Designing an antibody Fv against a bacterial cupin protein

The target is a bacterial cupin type-2 domain-containing protein, or possibly one domain of it. The binding site spans strands and neighbouring loops, mixing hydrophobic and charged side chains with exposed backbone.

Target: MIKHLGELRKDTIFGFRGGKGEMQMTHFLEVEKDEFNGKGRLFAKNVLKPGTSIGLHEHVGDSETYVILSGEGLVNDNGNQKLVKPGDVIITRNGEKHSIENTGTFDLEILALILFD

Starting Fv: VH: EVQLVQSGAEVKKPGSSVKVSCKASGGIFRIYDFSWVRQAPGQGLEWMGVIFLRSGTTNYAQKFQGRVTITADESTSTAYMELSSLRSEDTAVYYCARGSLSPTSEELLAYWGQGTLVTVSS VL: NFMLTQPHSVSESPGKTVTISCTRSSGSFYGNPVQWYQQRPGSAPTTVIYDNNQRPSGVPDRFSGSIDSSSNSASLTISGLKTEDEADYYCQSYDDSLRLYVFGGGTKLTVL

Backbone model:
């Protein structure tokens, strides 16, 4: 199966996880269509404009990986504040919390993957 | 299509126990979480507890600690709630609820069973 | 534990807008998003808002949710009221430190 860019599901989400601003999420796989074979629920590209954020939240029974594709951000990694840049990988496991804010002047683009434990 | 079908109404005496079943269809049973919520006549919703099937972990509301047990049987795709030491104030409709698989969701009570009336008569 | 406080009842005429509040007694909605459930008499609840402001598929866009951090409150807003919106509405949030779910006391909405 091949999905062309124009066929991908896109969502605009305001205040995601209690964060600031609007985020665009472009879905590569859709869990509602059984495209994860029971192994995950998110594989998407998130675009955050300067000053936007994904609010602090906990993972239960799953893990989330962010890959920073472009831009700069401030991550709260289970209580540790860290600056991140393109190529950085952030892994949040079961029982851990994370958030990310675009603190730069360009769009922050994140590849996000949620896998079940 | 997701369906949660609960066992039928029960009448119990004070001091006894009740075990309510919730048979789930739609999706892979073991990857979901299941909650139990009750509603006394004319009252609001009251969360009792949850089982997270992926981890096997349970959490119970403090009010029910020591009296409630939530379990599941993967072979029958059925979740259970057992409430012991019943009192008249335990008369309520008991609902099971399942979380949804969504990319963005923490929708933990997305699908609800039809409810099971448990009457505890003095 | 924290509590979620809702008005006991609200009423408004068809076509108008109503807002139902949900005030959290301690802690924050930050990281603990609110859900809103509609319950008609004799029926199980159904979700109308999750994750503060998200609508499940099939819920009309006249239902919206918001958070006011300064008052530590959440709101469900229903515009263009219809008689079918007459129901009980419950807010619900999560205590991530105790991993417990908490419901508000419920609000009876009467449409004229």
């Amino acid at each position: 199966m091949i999905k062309h860019l124009g066929e991908l599901r896109k969502d605009t989400i305001f205040g995601f996880r209690g964060g600031k601003g609007e985020m665009q999420m472009t879905h590569f796989l859709e869990v509602e269509k059984d495209e994860f074979n029971g192994k995950g629920r998110l594989f998407a590209k998130n675009v955050l404009k300067p000053g936007t954020s994904i609010g602090l939240h906990e993972h239960v029974g799953d893990s989330e990986t962010y890959v920073i594709l472009s831009g700069e951000g401030l991550v709260n990694d289970n209580g540790n504040q860290k600056l991140v840049k393109p190529g950085d990988v952030i892994i949040t496991r079961n029982g851990e919390k994370h958030s990310i804010e675009n603190t730069g002047t360009f769009d922050l683009e994140i590849l996000a993957l949620i896998l079940f434990d | 299509e997701v369906q949660l079908v609960q066992s039928g109404a029960e009448v119990k005496k004070p001091g006894s126990s009740v075990k309510v079943s919730c048979k789930a269809s739609g999706g892979i049973f073991r990857i979901y979480d299941f909650s139990w919520v009750r509603q006394a006549p004319g009252q609001g919703l009251e969360w009792m507890g949850v089982i997270f099937l992926r981890s096997g972990t349970t959490n119970y509301a403090q009010k029910f600690q020591g009296r409630v047990t939530i379990t599941a049987d993967e072979s029958t795709s059925t979740a259970y709630m057992e409430l012991s030491s019943l009192r008249s104030e335990d008369t309520a409709v008991y609902y099971c609820a399942r979380g949804s698989l969504s990319p963005t969701s923490e929708e933990l009570l997305a699908y609800w069973g039809q409810g099971t009336l448990v009457t505890v008569s003095s | 534990n924290f509590m979620l406080t809702q008005p006991h009842s609200v009423s408004e005429s068809p076509g108008k807008t109503v807002t139902i509040s949900c005030t959290r007694s301690s802690g924050s909605f930050y990281g603990n998003p609110v859900q809103w459930y509609q319950q008609r008499p004799g029926s199980a609840p159904t979700t109308v808002i999750y994750d503060n402001n998200q609508r499940p598929s099939g819920v009309p866009d006249r239902f919206s949710g918001s958070i006011d951090s300064s008052s530590n409150s959440a709101s469900l807003t229903i515009s263009g009221l219809k008689t079918e919106d007459e129901a009980d509405y419950y807010c619900q949030s999560y205590d991530d430190s105790l991993r417990l779910y908490v419901f508000g006391g419920g609000t009876k909405l009467t449409v004229l």

Every complex here is a computed model, and every outcome a prediction rather than a measurement. Numbering is sequential along each chain, and antibody residues are marked heavy or light.

1. What does heavy R54Y + heavy P103Y + light Y30E do? Heavy R54 hydrogen-bonds to the backbone of target V60 and G61 and rests on F116, heavy P103 meets target H27 and L42, and light Y30 meets target G55 and L56. The design scores far below the start. It cannot be placed reliably on the target, and no single substitution can be blamed.

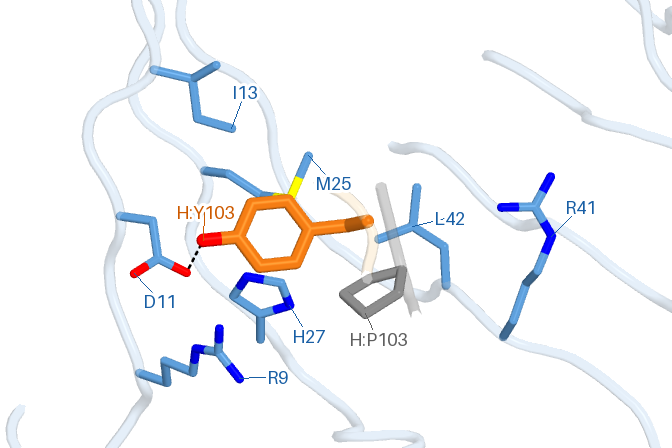
Heavy P103Y is shown near target H27, R41 and L42, with the old side chain gray, the new one orange and target residues blue. The close-ups each come from a single predicted structure, whose polar contacts are dashed; the text counts only contacts that most of the models share.

2. What about light Q54L + light R99L, when the glutamine grazes target F14 and the arginine forms a salt bridge with target E58? The pair is expected to hurt. No dependable pose emerges, though losing the salt bridge is a plausible cause.

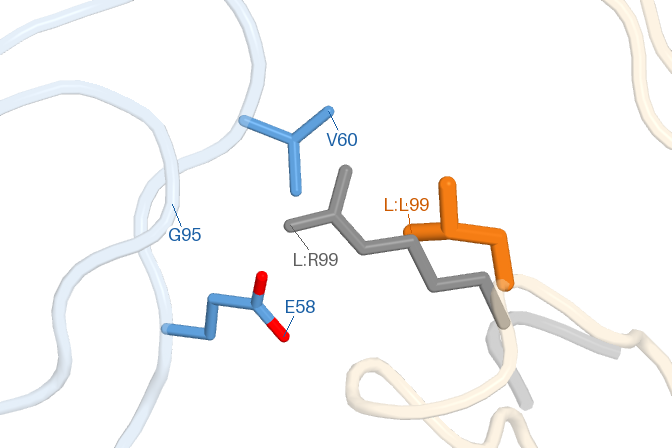
Light R99L is laid onto the earlier design's pose beside target E58, V60 and G95.

3. How does heavy P103V + light R99Y fare, replacing the proline against target H27 and L42 and the arginine paired with target E58? It scores far below the start, which remains the running best. Its placement is uncertain. Removing light R99 may again be costly, but the two substitutions cannot be separated.

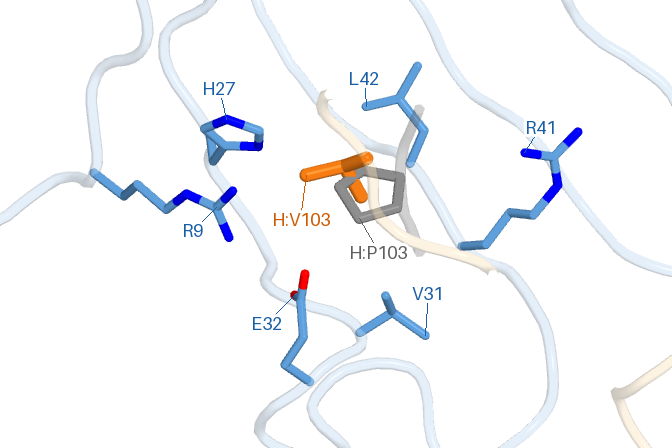
Heavy P103V appears among target H27, V31, R41 and L42.

4. Does light Q54R matter, at a position that only brushes target F14? The design scores about level with the start and is set aside. The arginine and heavy T104 settle against target I13, while light D51 loses its salt bridge to target R17, so gain and loss may cancel.

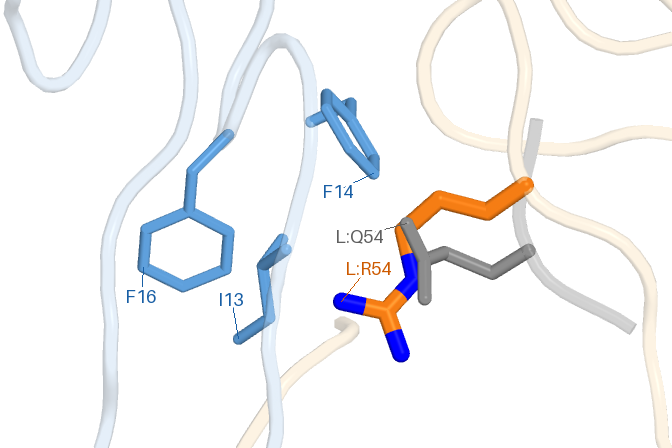
Light Q54R is drawn with target I13, F14 and F16.

5. What follows from heavy S105R, where the CDR-H3 serine skims target R17 and R41? This design scores far above the start and becomes the running best. The arginine itself finds no lasting partner, but the pose shifts: heavy I28 reaches target D34 and N37, heavy I31 reaches target G38, and CDR-H2 loses some contact with target V60 and G61. The benefit seems indirect, perhaps from reseating the antibody.

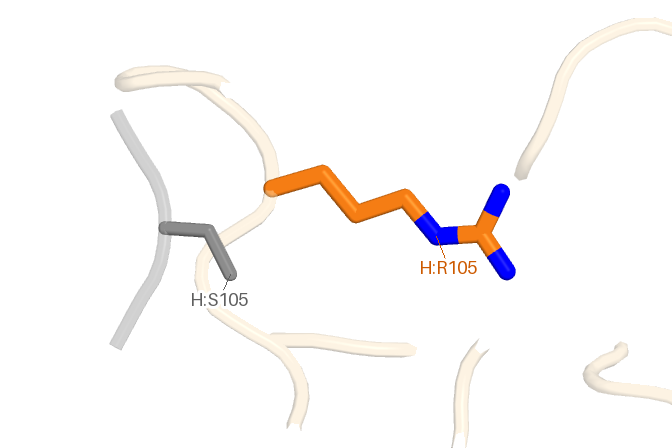
Heavy S105R is shown with no target residue close enough to draw.

6. Where does heavy S55L + light Q54R lead, given a serine with no stable contact and a glutamine at the edge of target F14? The pair is expected to help, and both join the running best. Heavy L55 lies against target V60, light R54 grazes target D11, T12 and I13, and new hydrogen bonds link heavy S100 and L101 to target E32 and heavy T104 to target D11. Since light Q54R alone was neutral, the leucine's hydrophobic contact is a tempting explanation, but that comparison used a different background.

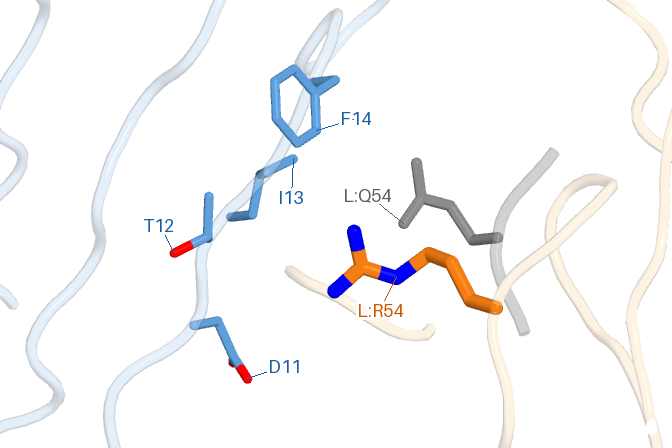
Light Q54R sits beside target D11, T12, I13 and F14.

7. What happens with heavy R54Y + heavy R98H? The first arginine contacts target F116 and the G61 backbone, and the second forms a salt bridge with target E32. The design scores far below the running best. The tyrosine retains only the F116 contact, the histidine has no steady partner, and in the shifted pose heavy Y32 and L101 also release target E32. Losing these polar anchors probably explains the drop.

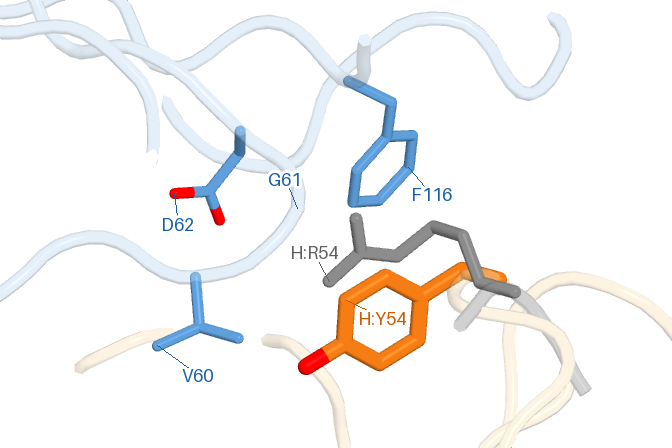
Heavy R54Y is shown with target V60, G61, D62 and F116.

8. How about heavy I31M + heavy S100N + heavy Y111V? The isoleucine rests on target G38 and F116, the serine hydrogen-bonds to target E32, and the tyrosine just reaches that glutamate. Together they are expected to hurt badly. Methionine keeps the old contacts, but the other two disengage. The pose moves, and although CDR-H3 gains contacts, heavy Y32 loses target E32 and heavy I28 loses target N37. Disruption around E32 is again a likely cost.

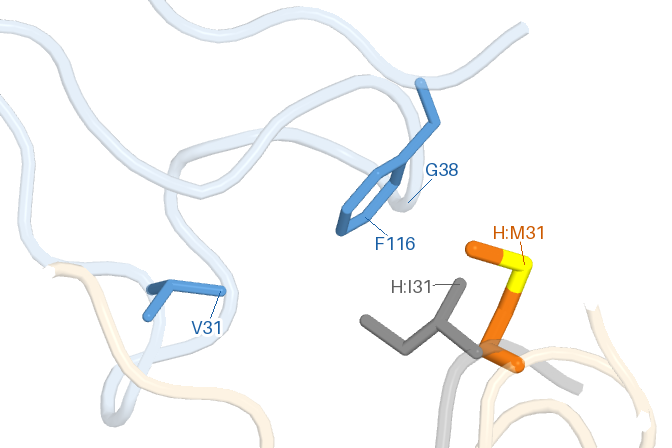
Heavy I31M appears beside target V31, G38 and F116.

9. What is the effect of heavy Y32F, when the tyrosine lies against target E32 and hydrogen-bonds to it and to the V31 backbone? The design scores below the running best. Phenylalanine holds no steady contact, and heavy T104 loses its bond to target D11. Only a hydroxyl has gone, which suggests that its hydrogen bonds keep the ring in place.

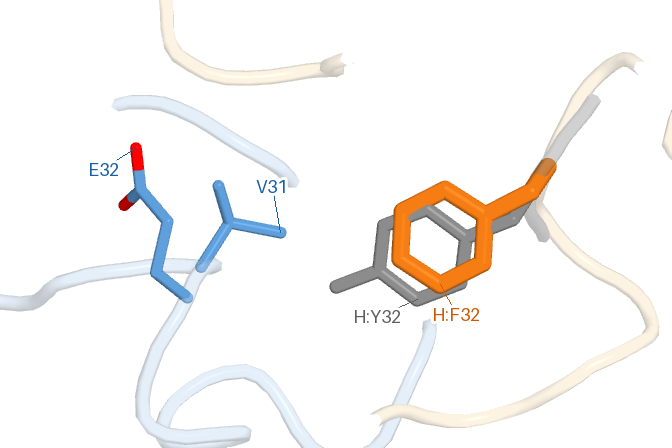
Heavy Y32F is drawn with target V31 and E32.

10. What comes of heavy I31M + heavy L101I? Heavy I31 touches target G38 and F116, while heavy L101 touches target V31 and R41 and bonds to E32 through its backbone. The design scores far below the running best. Methionine keeps only target F116, and the new isoleucine scarcely reaches its neighbours. The shifted pose gains contacts at target V60, G61 and R17, but separates heavy Y32 from target E32 and heavy I28 from target N37. Both substitutions stay hydrophobic, so shape is probably the issue.

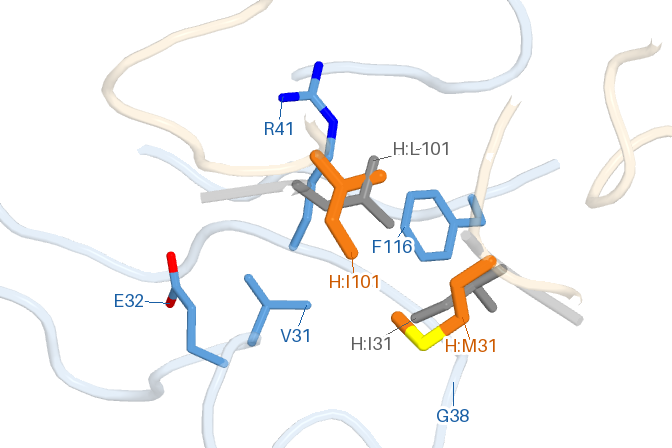
Heavy L101I and heavy I31M are shown among target V31, E32, G38, R41 and F116.

11. Does heavy F52Y, at a position now without stable target contact, make a difference? It scores about the same, and the running best stands. The tyrosine makes no lasting contact either, so its hydroxyl apparently has nothing to offer.

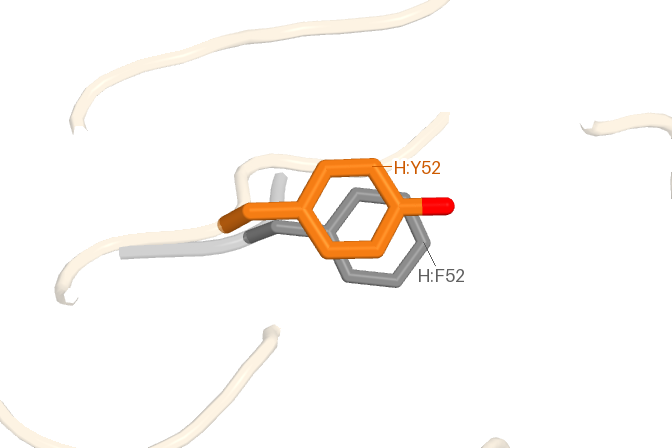
Heavy F52Y appears with no target residue within drawing range.

12. What should we expect of heavy I28V + heavy R54N, with the isoleucine against target N37 and the arginine against target G61 and F116? The design scores far below the running best. No trustworthy pose is available to explain this, though the shorter side chains may fail to reach their partners.

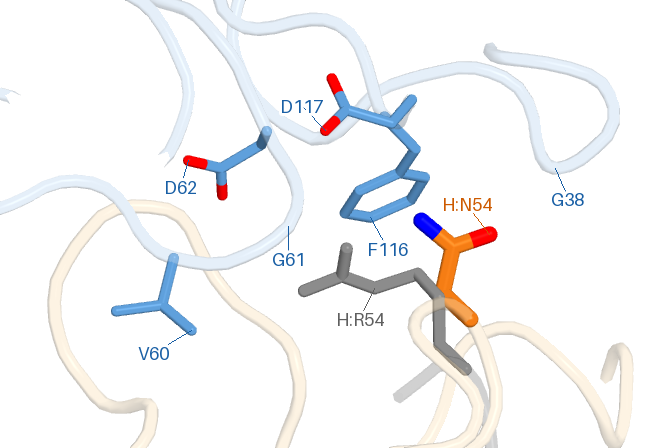
Heavy R54N is drawn near target V60, G61, D62 and F116.

13. How does heavy S102D + heavy P103V + light N53Y turn out? The serine grazes target R9, V31 and E32, the proline rests on target L42, and the asparagine has no regular partner. The combination is expected to help and becomes the running best. Heavy D102 forms a salt bridge with target R9, heavy V103 nestles among target F16, M25 and L42, and light Y53 hydrogen-bonds to the target F14 backbone. Together these plausibly outweigh heavy T104 losing target D11 and M25. Heavy P103V also appeared in design 3, so a combination's result need not describe each member.

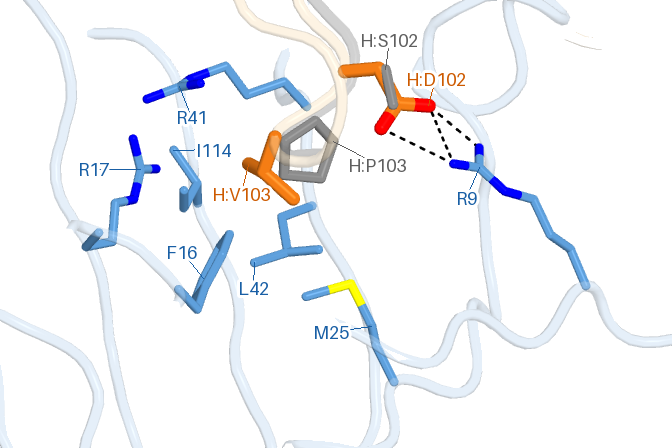
Heavy P103V and heavy S102D are shown with target R9, F16, M25 and L42.

14. What does heavy E107H bring, given that the glutamate has no steady contact with the target? The design scores above the running best and replaces it. The histidine has none either. Elsewhere, backbone hydrogen bonds form from heavy L101 to target R41 and from light Y30 to target G18, while heavy Y32 and L101 lose their bonds to target E32 and heavy R105 approaches the like-charged target R9. These mixed changes do not clearly explain the gain.

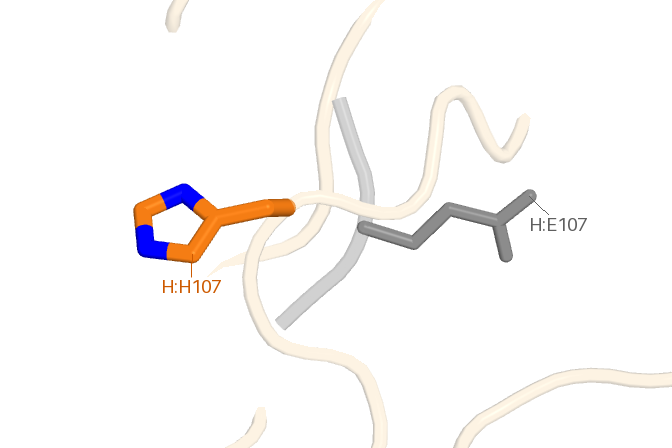
Heavy E107H is shown with no target residue near enough to include.

15. And what of heavy L101E + light G31Q? The leucine lies against target V31, R41 and F116, and the glycine skims target R17 and G18. The design scores about level with the running best and is not kept. Glutamate preserves the packing and trades a backbone bond to target R41 for a salt bridge, while glutamine stays peripheral. The cost of burying a charge, or heavy R54 nearing target R41, may offset the new pairing.

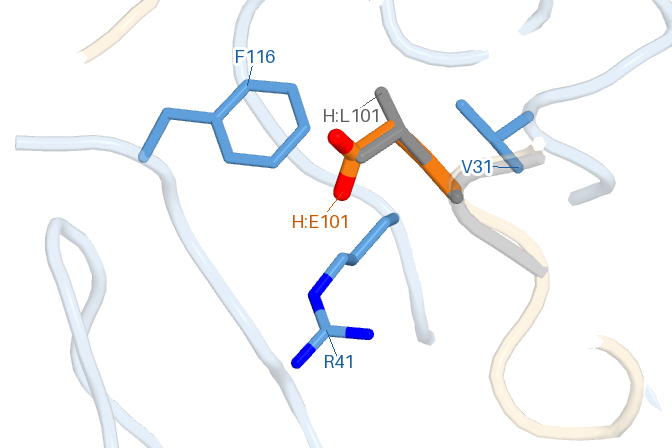
Heavy L101E sits among target V31, R41 and F116.

The overall best is design 14, which scores far above the start and has a confidently modelled interface. It carries heavy S55L + S102D + P103V + S105R + E107H and light N53Y + Q54R.

Final Fv: VH: EVQLVQSGAEVKKPGSSVKVSCKASGGIFRIYDFSWVRQAPGQGLEWMGVIFLRLGTTNYAQKFQGRVTITADESTSTAYMELSSLRSEDTAVYYCARGSLDVTREHLLAYWGQGTLVTVSS VL: NFMLTQPHSVSESPGKTVTISCTRSSGSFYGNPVQWYQQRPGSAPTTVIYDNYRRPSGVPDRFSGSIDSSSNSASLTISGLKTEDEADYYCQSYDDSLRLYVFGGGTKLTVL

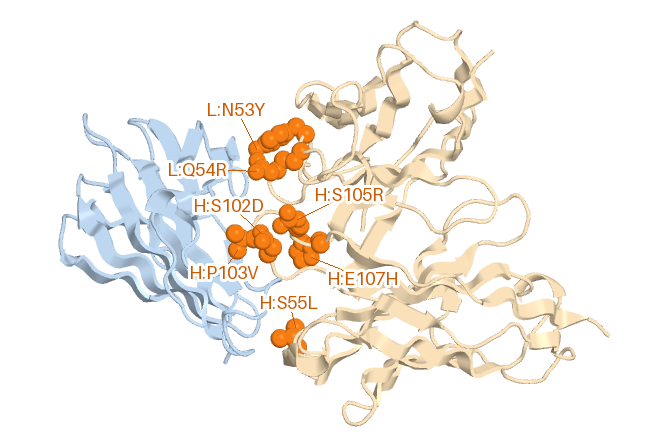
The whole final complex shows the target in pale blue and the binder in pale orange, with side chains that differ from the start as orange spheres.

What, then, does this target want? The predictions favor a CDR-H3 that combines hydrophobic packing with complementary charge. Heavy L101 covers target V31 and F116, and heavy V103 fits against target F16, M25 and L42. Acidic heavy D102 and E106 meet target R9, R17 and R41, while heavy R98, S100 and Y32 surround target E32.

Around this centre, the models favor aliphatic side chains at heavy 28, 31 and 55, arginine at heavy 54 for target G61 and F116, and light Y53 and R54 along target D11 to F14. Heavy R105 and H107 are each expected to help, apparently indirectly.

The predictions argue against removing the heavy Y32 hydroxyl. They also discourage replacing heavy R54, heavy I31 or light R99, or disturbing heavy R98 and S100, although that evidence comes only from combined substitutions. At heavy 101, glutamate is tolerated in one combination while isoleucine fares poorly in another, so fit may count for more there than hydrophobicity alone.